Engineer: A histidine sits in the site on our target, a ketosteroid isomerase homolog from Gammaproteobacteria, where two helices of a 64-residue minibinder meet it.

The target sequence is: MTPSHYCQSQQAGTAEKENDMSQHELQEALNDWTEACRSKEVARIMSHYVEDVVSYDAVGPLRFQGRPAYQAHWQACMEMCSGPGMFEPYEPTFTASGDLGVTHYLLHCGGSNEKGELQTCWMRVTQCLRRQGGRWLIFHEHFSAPSDMESGKALFDLQP

The starting binder is: GLSAAYPSFLLFMLQRQPGFDARDFLPKDVMGREPDLQDPEVYQEYMRRLVEKIRARGFKVPSR

Computed backbone of the complex, before any changes:
Amino acid sequence: MTPSHYCQSQQAGTAEKENDMSQHELQEALNDWTEACRSKEVARIMSHYVEDVVSYDAVGPLRFQGRPAYQAHWQACMEMCSGPGMFEPYEPTFTASGDLGVTHYLLHCGGSNEKGELQTCWMRVTQCLRRQGGRWLIFHEHFSAPSDMESGKALFDLQP
Amino acid sequence: GLSAAYPSFLLFMLQRQPGFDARDFLPKDVMGREPDLQDPEVYQEYMRRLVEKIRARGFKVPSR
């Protein structure tokens, strides 16, 4: 009876249970992040990010580096928002390996125009997370829409 | 999140308005010189002025 065979079997089973638990934790983190965004509470939103986060937004500057710059982005946006809008992750996928996680989904978001009519759009989102102190925190996220080859305009109206 | 979605939603709404061209609103033109958009105070002033200039040119921006 060799210890290495026994250890390998236990390590494999533990890794599978860890990955299943990590994917559940990533789903919970996405749910909490989504609720934070819907609440428009900037401090609550920013609690999901590491200090040295890097974000690529679909429009605006080429990137945001660090929580202070990204918090300013969130603050400006919340000052321009009125009332609750639509904000729905669609069919998210969660992948975890150790303390590293990746979540990606399409995001259905929207708000009312000046006539009170709901207008919605679709974007692509990828979030990269690191487990720190029992929490999954975002260290990188990427929002984008496809571009039309002929016009060069971003296509926010494509649908799944 | 929603904040990341709002600039994209703003662009989506503006692109549907006749005559809108995002190239007319470059950061240097909004601020009068090339701004450091990594500076939180500069970024917030940039966003405020951007919305003001878009509205001043007659385009509709969703209200708060």
């Amino acid at each position: 009876m060799t210890p290495s065979h026994y250890c390998q079997s236990q390590q494999a089973g533990t890794a599978e249970k860890e990955n299943d638990m990590s994917q559940h934790e990533l789903q919970e983190a996405l749910n909490d992040w989504t609720e934070a965004c819907r609440s428009k509470e900037v401090a609550r939103i920013m609690s999901h990010y590491v200090e040295d986060v890097v974000s690529y937004d679909a429009v605006g500057p080429l990137r945001f580096q660090g929580r202070p710059a990204y918090q300013a982005h969130w603050q400006a946006c919340m000052e321009m928002c009125s009332g609750p809008g639509m904000f729905e992750p669609y069919e998210p996928t969660f992948t975890a390996s150790g303390d590293l996680g990746v979540t990606h989904y399409l995001l259905h978001c929207g708000g009312s125009n000046e006539k009170g009519e709901l207008q919605t759009c679709w974007m692509r989102v990828t979030q990269c997370l690191r487990r720190q102190g029992g929490r999954w925190l975002i260290f990188h996220e990427h929002f984008s829409a496809p571009s039309d080859m002929e016009s060069g305009k971003a296509l926010f109206d494509l649908q799944p | 999140g929603l904040s990341a979605a709002y600039p994209s939603f703003l662009l989506f709404m503006l692109q549907r308005q006749p005559g809108f061209d995002a190239r007319d609103f470059l950061p240097k033109d909004v601020m009068g010189r090339e701004p450091d958009l990594q500076d939180p105070e500069v970024y917030q002033e940039y966003m405020r002025r951007l919305v003001e200039k878009i509205r001043a040119r007659g385009f509709k921006v969703p209200s708060r």

How do they fit together?

Analyst: That histidine is target H73, touched by binder P7 in the first helix and Y43 in the third. The first helix also reaches target V59, C77 and F156, while the third lies along target P68, A72, A76 and M80. Every structure and outcome here is computed, and none is measured.

Engineer: Each mutant is compared with its parent, the best design so far. What does P40L do, in the binder's third helix?

Analyst: It is predicted to weaken binding sharply. The proline rests against target P68, while the mutant cannot be placed on the target with confidence. Proline's restricted backbone may help set the local shape.

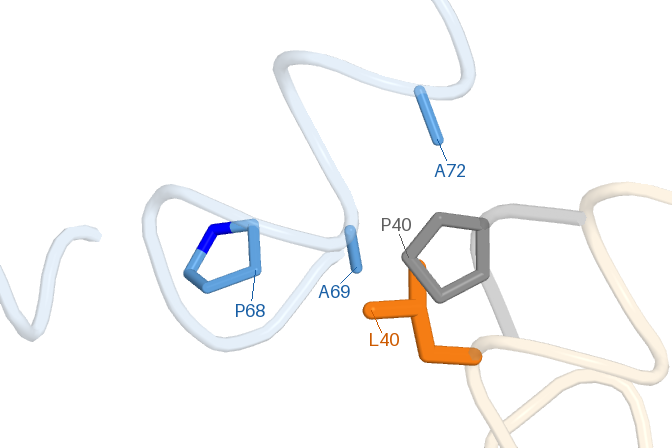
Binder swap P40L, with the old side chain gray, the new one orange, and target P68, A69 and A72 blue. These views use one predicted model apiece and draw its polar contacts as dashes; the discussion ignores those that don't recur across predictions.

Engineer: And Q38R, in the loop just before that helix?

Analyst: Predicted binding is reduced. The glutamine lies against target F64 and Q65 and hydrogen-bonds to the Q65 backbone. Arginine yields no reliable pose, so I can only infer that a longer, charged side chain suits this spot poorly.

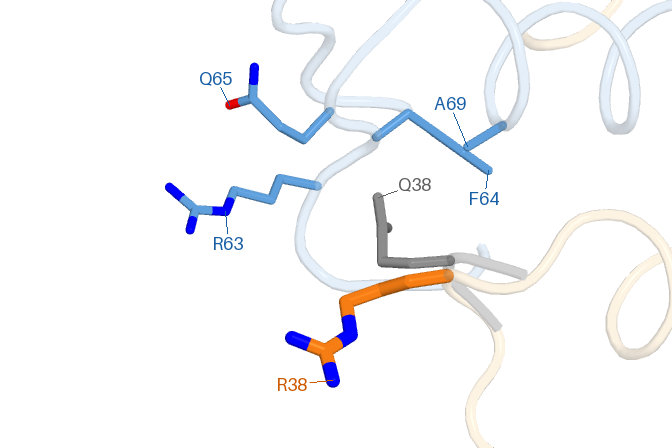
Q38R beside target R63, F64, Q65 and A69.

Engineer: What about M13Q, in the first helix?

Analyst: That swap is predicted to be neutral, so the parent stays. Methionine contacts target N113 and Q119, whereas glutamine only grazes S112 and Q119. The methionine's packing apparently contributes little.

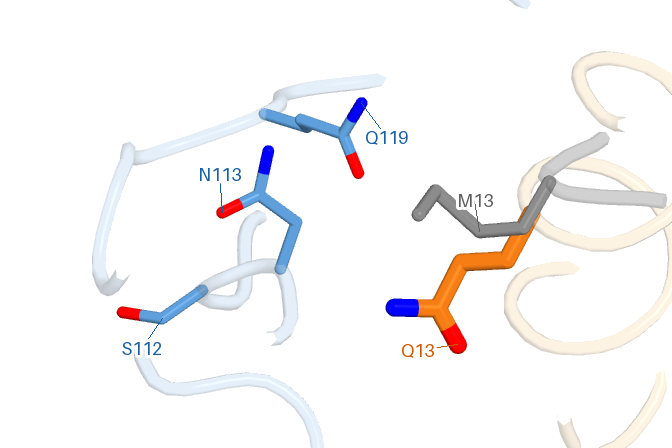
M13Q with target S112, N113 and Q119.

Engineer: A5S adds a hydroxyl early in the same helix. How does it fare?

Analyst: It is predicted to boost binding, and this mutant becomes the parent. Alanine touches target C109, while serine touches M123. Binder A4 gains a backbone hydrogen bond to target H73 and contact with W74, and binder L2 trades target F87 for G110. The benefit may come from this resettling, since the serine shows no hydrogen bond to the target.

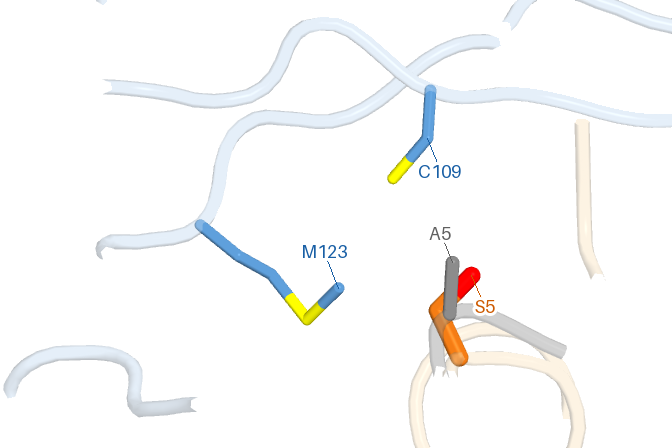
A5S with target C109 and M123.

Engineer: With S5 in place, what happens next door with Y6P?

Analyst: The swap is predicted to diminish binding. Tyrosine lies across target C77, M80 and C81, sulfur-bearing residues that suit an aromatic ring, and proline keeps no stable contact. The bond from binder A4 to target H73 also disappears.

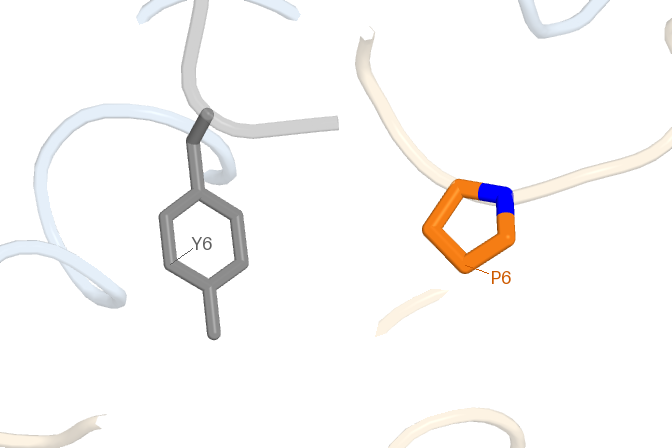
Y6P, with the old binder laid onto the new pose and no target residue close enough to draw.

Engineer: How about Q44L, in the third helix?

Analyst: Predicted binding is improved, and L44 is carried forward. Glutamine hydrogen-bonds to the backbone of target A72 and touches Q75 and A76. Leucine gives up the bond but nestles against all three. A patch with two alanines plausibly prefers a nonpolar partner, which costs less to take out of water.

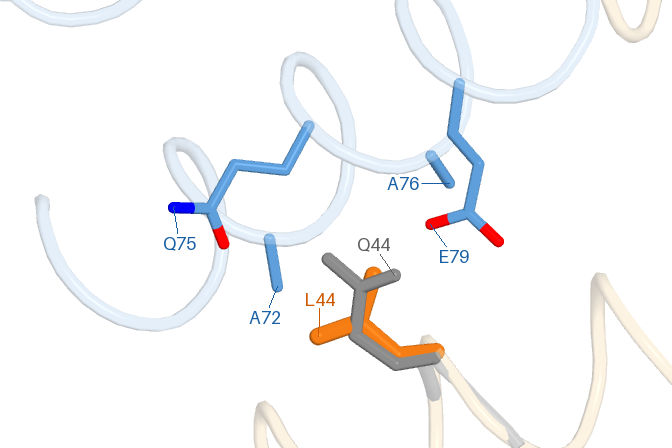
Q44L with target A72, Q75, A76 and E79.

Engineer: What does Y6P do in this new parent?

Analyst: It is again predicted to be deleterious. Proline now reaches target C77 and M80, but misses the tyrosine's contact with C81. As before, binder S3 loses target W74 and binder A4 loses its bond to H73, suggesting that proline disturbs the neighboring backbone.

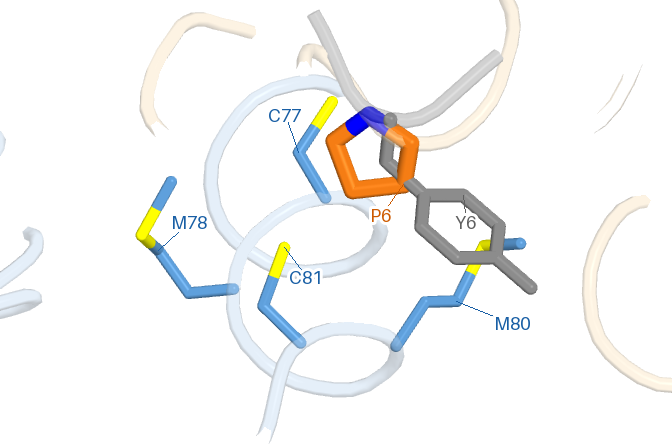
Y6P with target C77, M78, M80 and C81.

Engineer: And replacing the first helix's existing proline, with P7N?

Analyst: Predicted binding is greatly reduced. Asparagine keeps the contacts with target V59 and H73, and even adds a hydrogen bond to H73. However, binder Y6 loses target M80, and binder S63 loses its backbone bond to target S112. The proline's rigidity may be worth more than the added bond.

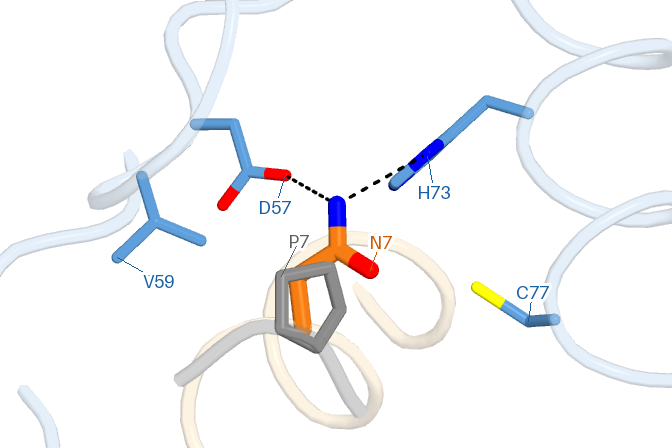
P7N among target D57, V59, H73 and C77.

Engineer: What comes of L37M, in the loop before the third helix?

Analyst: Predicted binding is essentially unchanged, and the parent keeps leucine. Both side chains lean on target P61, which seems to accept either nonpolar shape.

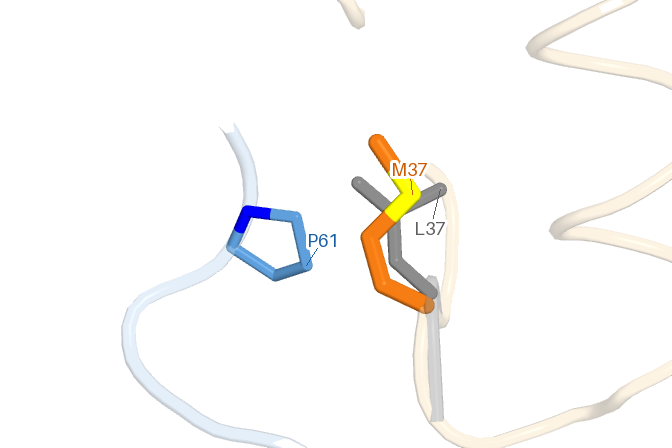
L37M beside target P61.

Engineer: F9D puts a charge in the first helix. What follows?

Analyst: It is predicted to weaken binding. Phenylalanine covers target G110, G111 and Q119, whereas aspartate only brushes C109, G110 and C121, and the binder shifts. Glycines leave backbone exposed for a flat ring to lie on, and a short carboxylate is probably a poor substitute.

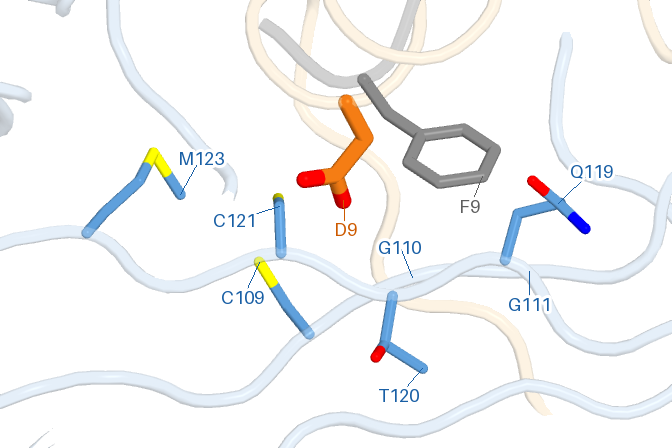
F9D with target C109, G110, G111, Q119 and C121.

Engineer: What about P40I, back in the third helix?

Analyst: That is predicted to be severely damaging. The parent's proline sits on target P68, but isoleucine, like leucine, leaves no trustworthy pose. Both replacements are hydrophobic, so the need is probably for proline's compact ring or backbone geometry.

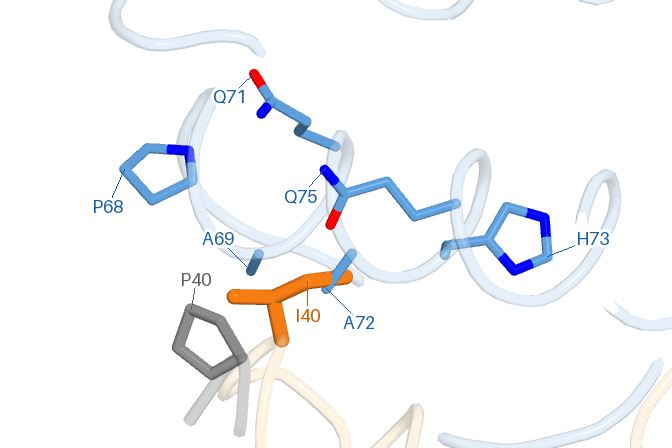
P40I laid onto the earlier design's pose, with target P68, A69, Q71, A72, H73 and Q75.

Engineer: And L26K, in a binder loop?

Analyst: It is predicted to strengthen binding, so K26 joins S5 and L44 in the parent. Neither leucine nor lysine makes lasting contact with the target, although binder S8 gains target M123. Lysine may suit a solvent-facing position better, but the contacts do not really explain the gain.

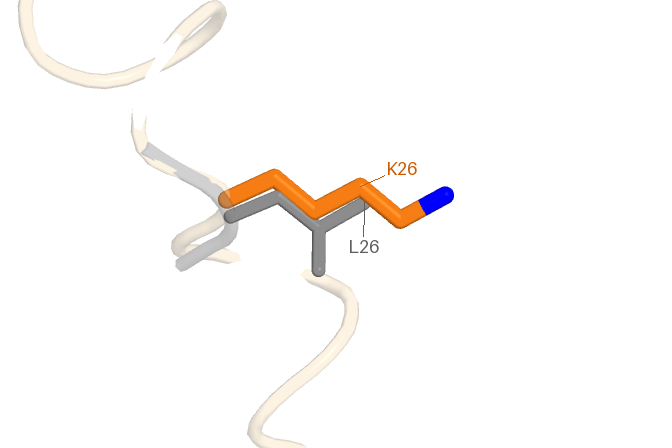
L26K, with no target residue near enough to draw.

Engineer: Y6F removes the tyrosine's hydroxyl. What is the result?

Analyst: Predicted binding is reduced by a wide margin. Phenylalanine keeps target C77 and M80 but loses C81, while binder S3 and S5 lose target W74 and C109, respectively. The hydroxyl may help seat the ring, though it shows no hydrogen bond to the target.

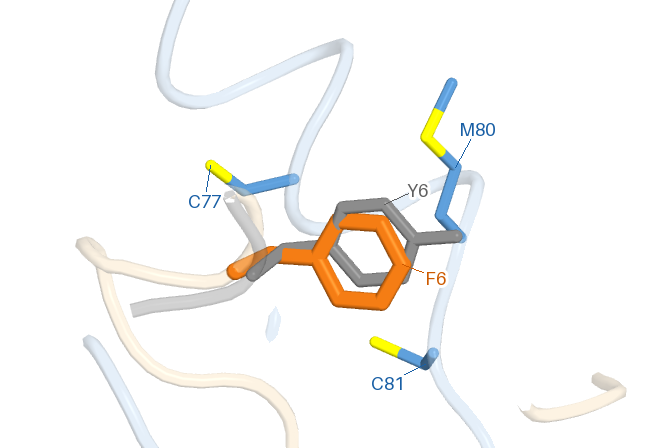
Y6F with target C77, M80 and C81.

Engineer: What about a larger ring, with Y6W?

Analyst: Tryptophan is predicted to diminish binding. It touches target C77, M80 and C81 just as tyrosine does, but binder L11 loses target V59 and binder S63 loses target S112. Fitting the extra bulk may loosen other parts of the interface.

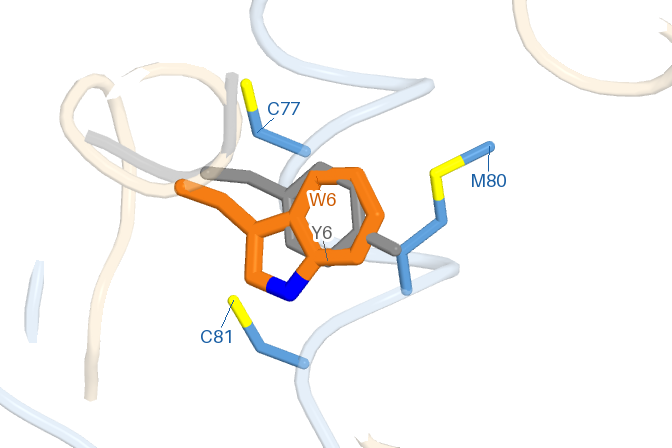
Y6W with target C77, M80 and C81.

Engineer: And no side chain at all, with Y6G?

Analyst: This swap is predicted to be deleterious. Glycine only skims target C77 and M80, and binder L2 loses target C81, G110 and G111. Tyrosine seems to fit better than any replacement tried, though the contacts leave unclear why phenylalanine fares worst.

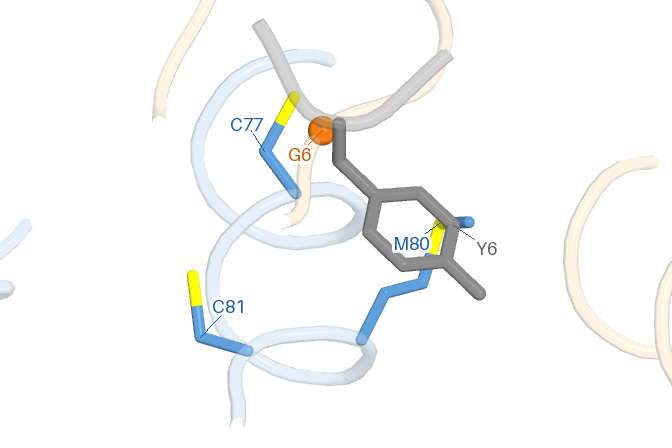
Y6G with target C77, M80 and C81.

Engineer: How does S8Y do, further along the first helix?

Analyst: It is predicted to weaken binding greatly. Serine touches target M123 and F156. Tyrosine keeps both, adds D57, A58, V59 and F143, and hydrogen-bonds to D57 and the A58 backbone. Yet the binder loses its backbone bonds to target H73 and S112, and binder L11 leaves V59. The ring may win its own contacts by displacing the rest of the binder.

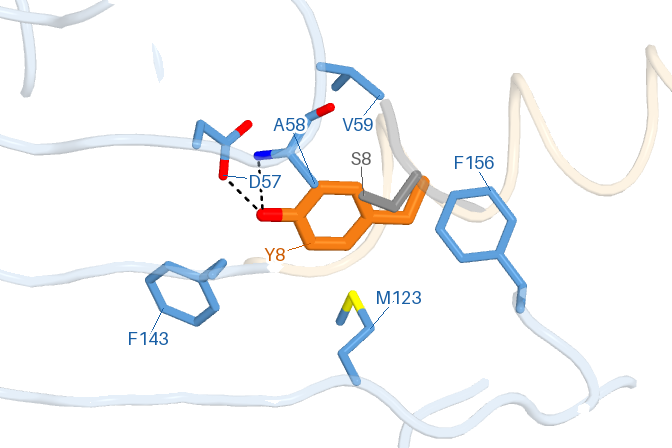
S8Y among target D57, A58, V59, M123, F143 and F156.

Engineer: What about G1M, at the binder's N-terminus?

Analyst: It is predicted to be tolerated, with no clear gain, so glycine stays. Glycine lightly touches target G85, M86, F87 and G110, while methionine settles against C81. Binder L2 and S5 each lose a contact, which may offset the new one.

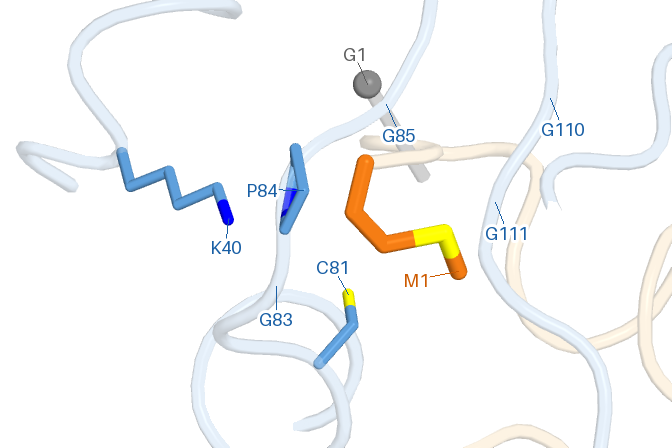
G1M near target C81, G83, P84, G85 and G110.

Engineer: Which design comes out best overall?

Analyst: A5S+Q44L+L26K, whose predicted binding is greatly improved over the start, with a confidently modelled interface.

Its sequence is: GLSASYPSFLLFMLQRQPGFDARDFKPKDVMGREPDLQDPEVYLEYMRRLVEKIRARGFKVPSR

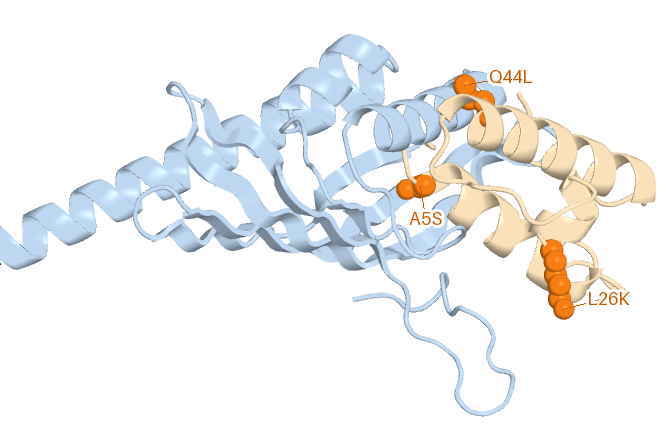
The whole final complex, with the target pale blue, the binder pale orange, and side chains that differ from the start as orange spheres.

Engineer: So what does this target want from a binder?

Analyst: In the first helix, the predictions favor tyrosine at position 6 against target C77, M80 and C81, proline at 7 against V59 and H73, and phenylalanine at 9 over G110 and G111. Small serines suit binder positions 5 and 8, with the backbone of binder A4 bonded to target H73.

In and around the third helix, they favor glutamine at 38 for the backbone of target Q65, proline at 40 against P68, and leucine at 44 on A72, Q75 and A76. Binder Y43 also hydrogen-bonds to target H73, though no mutant tests it. Away from the interface, lysine is preferred to leucine at 26, and binder positions 1, 13 and 37 each accept the one alternative tried.

The predictions argue against replacing binder Y6, P7 or P40, and against a bulky ring at 8, aspartate at 9 or arginine at 38. They also caution against adding contacts at one residue at the expense of the surrounding fit.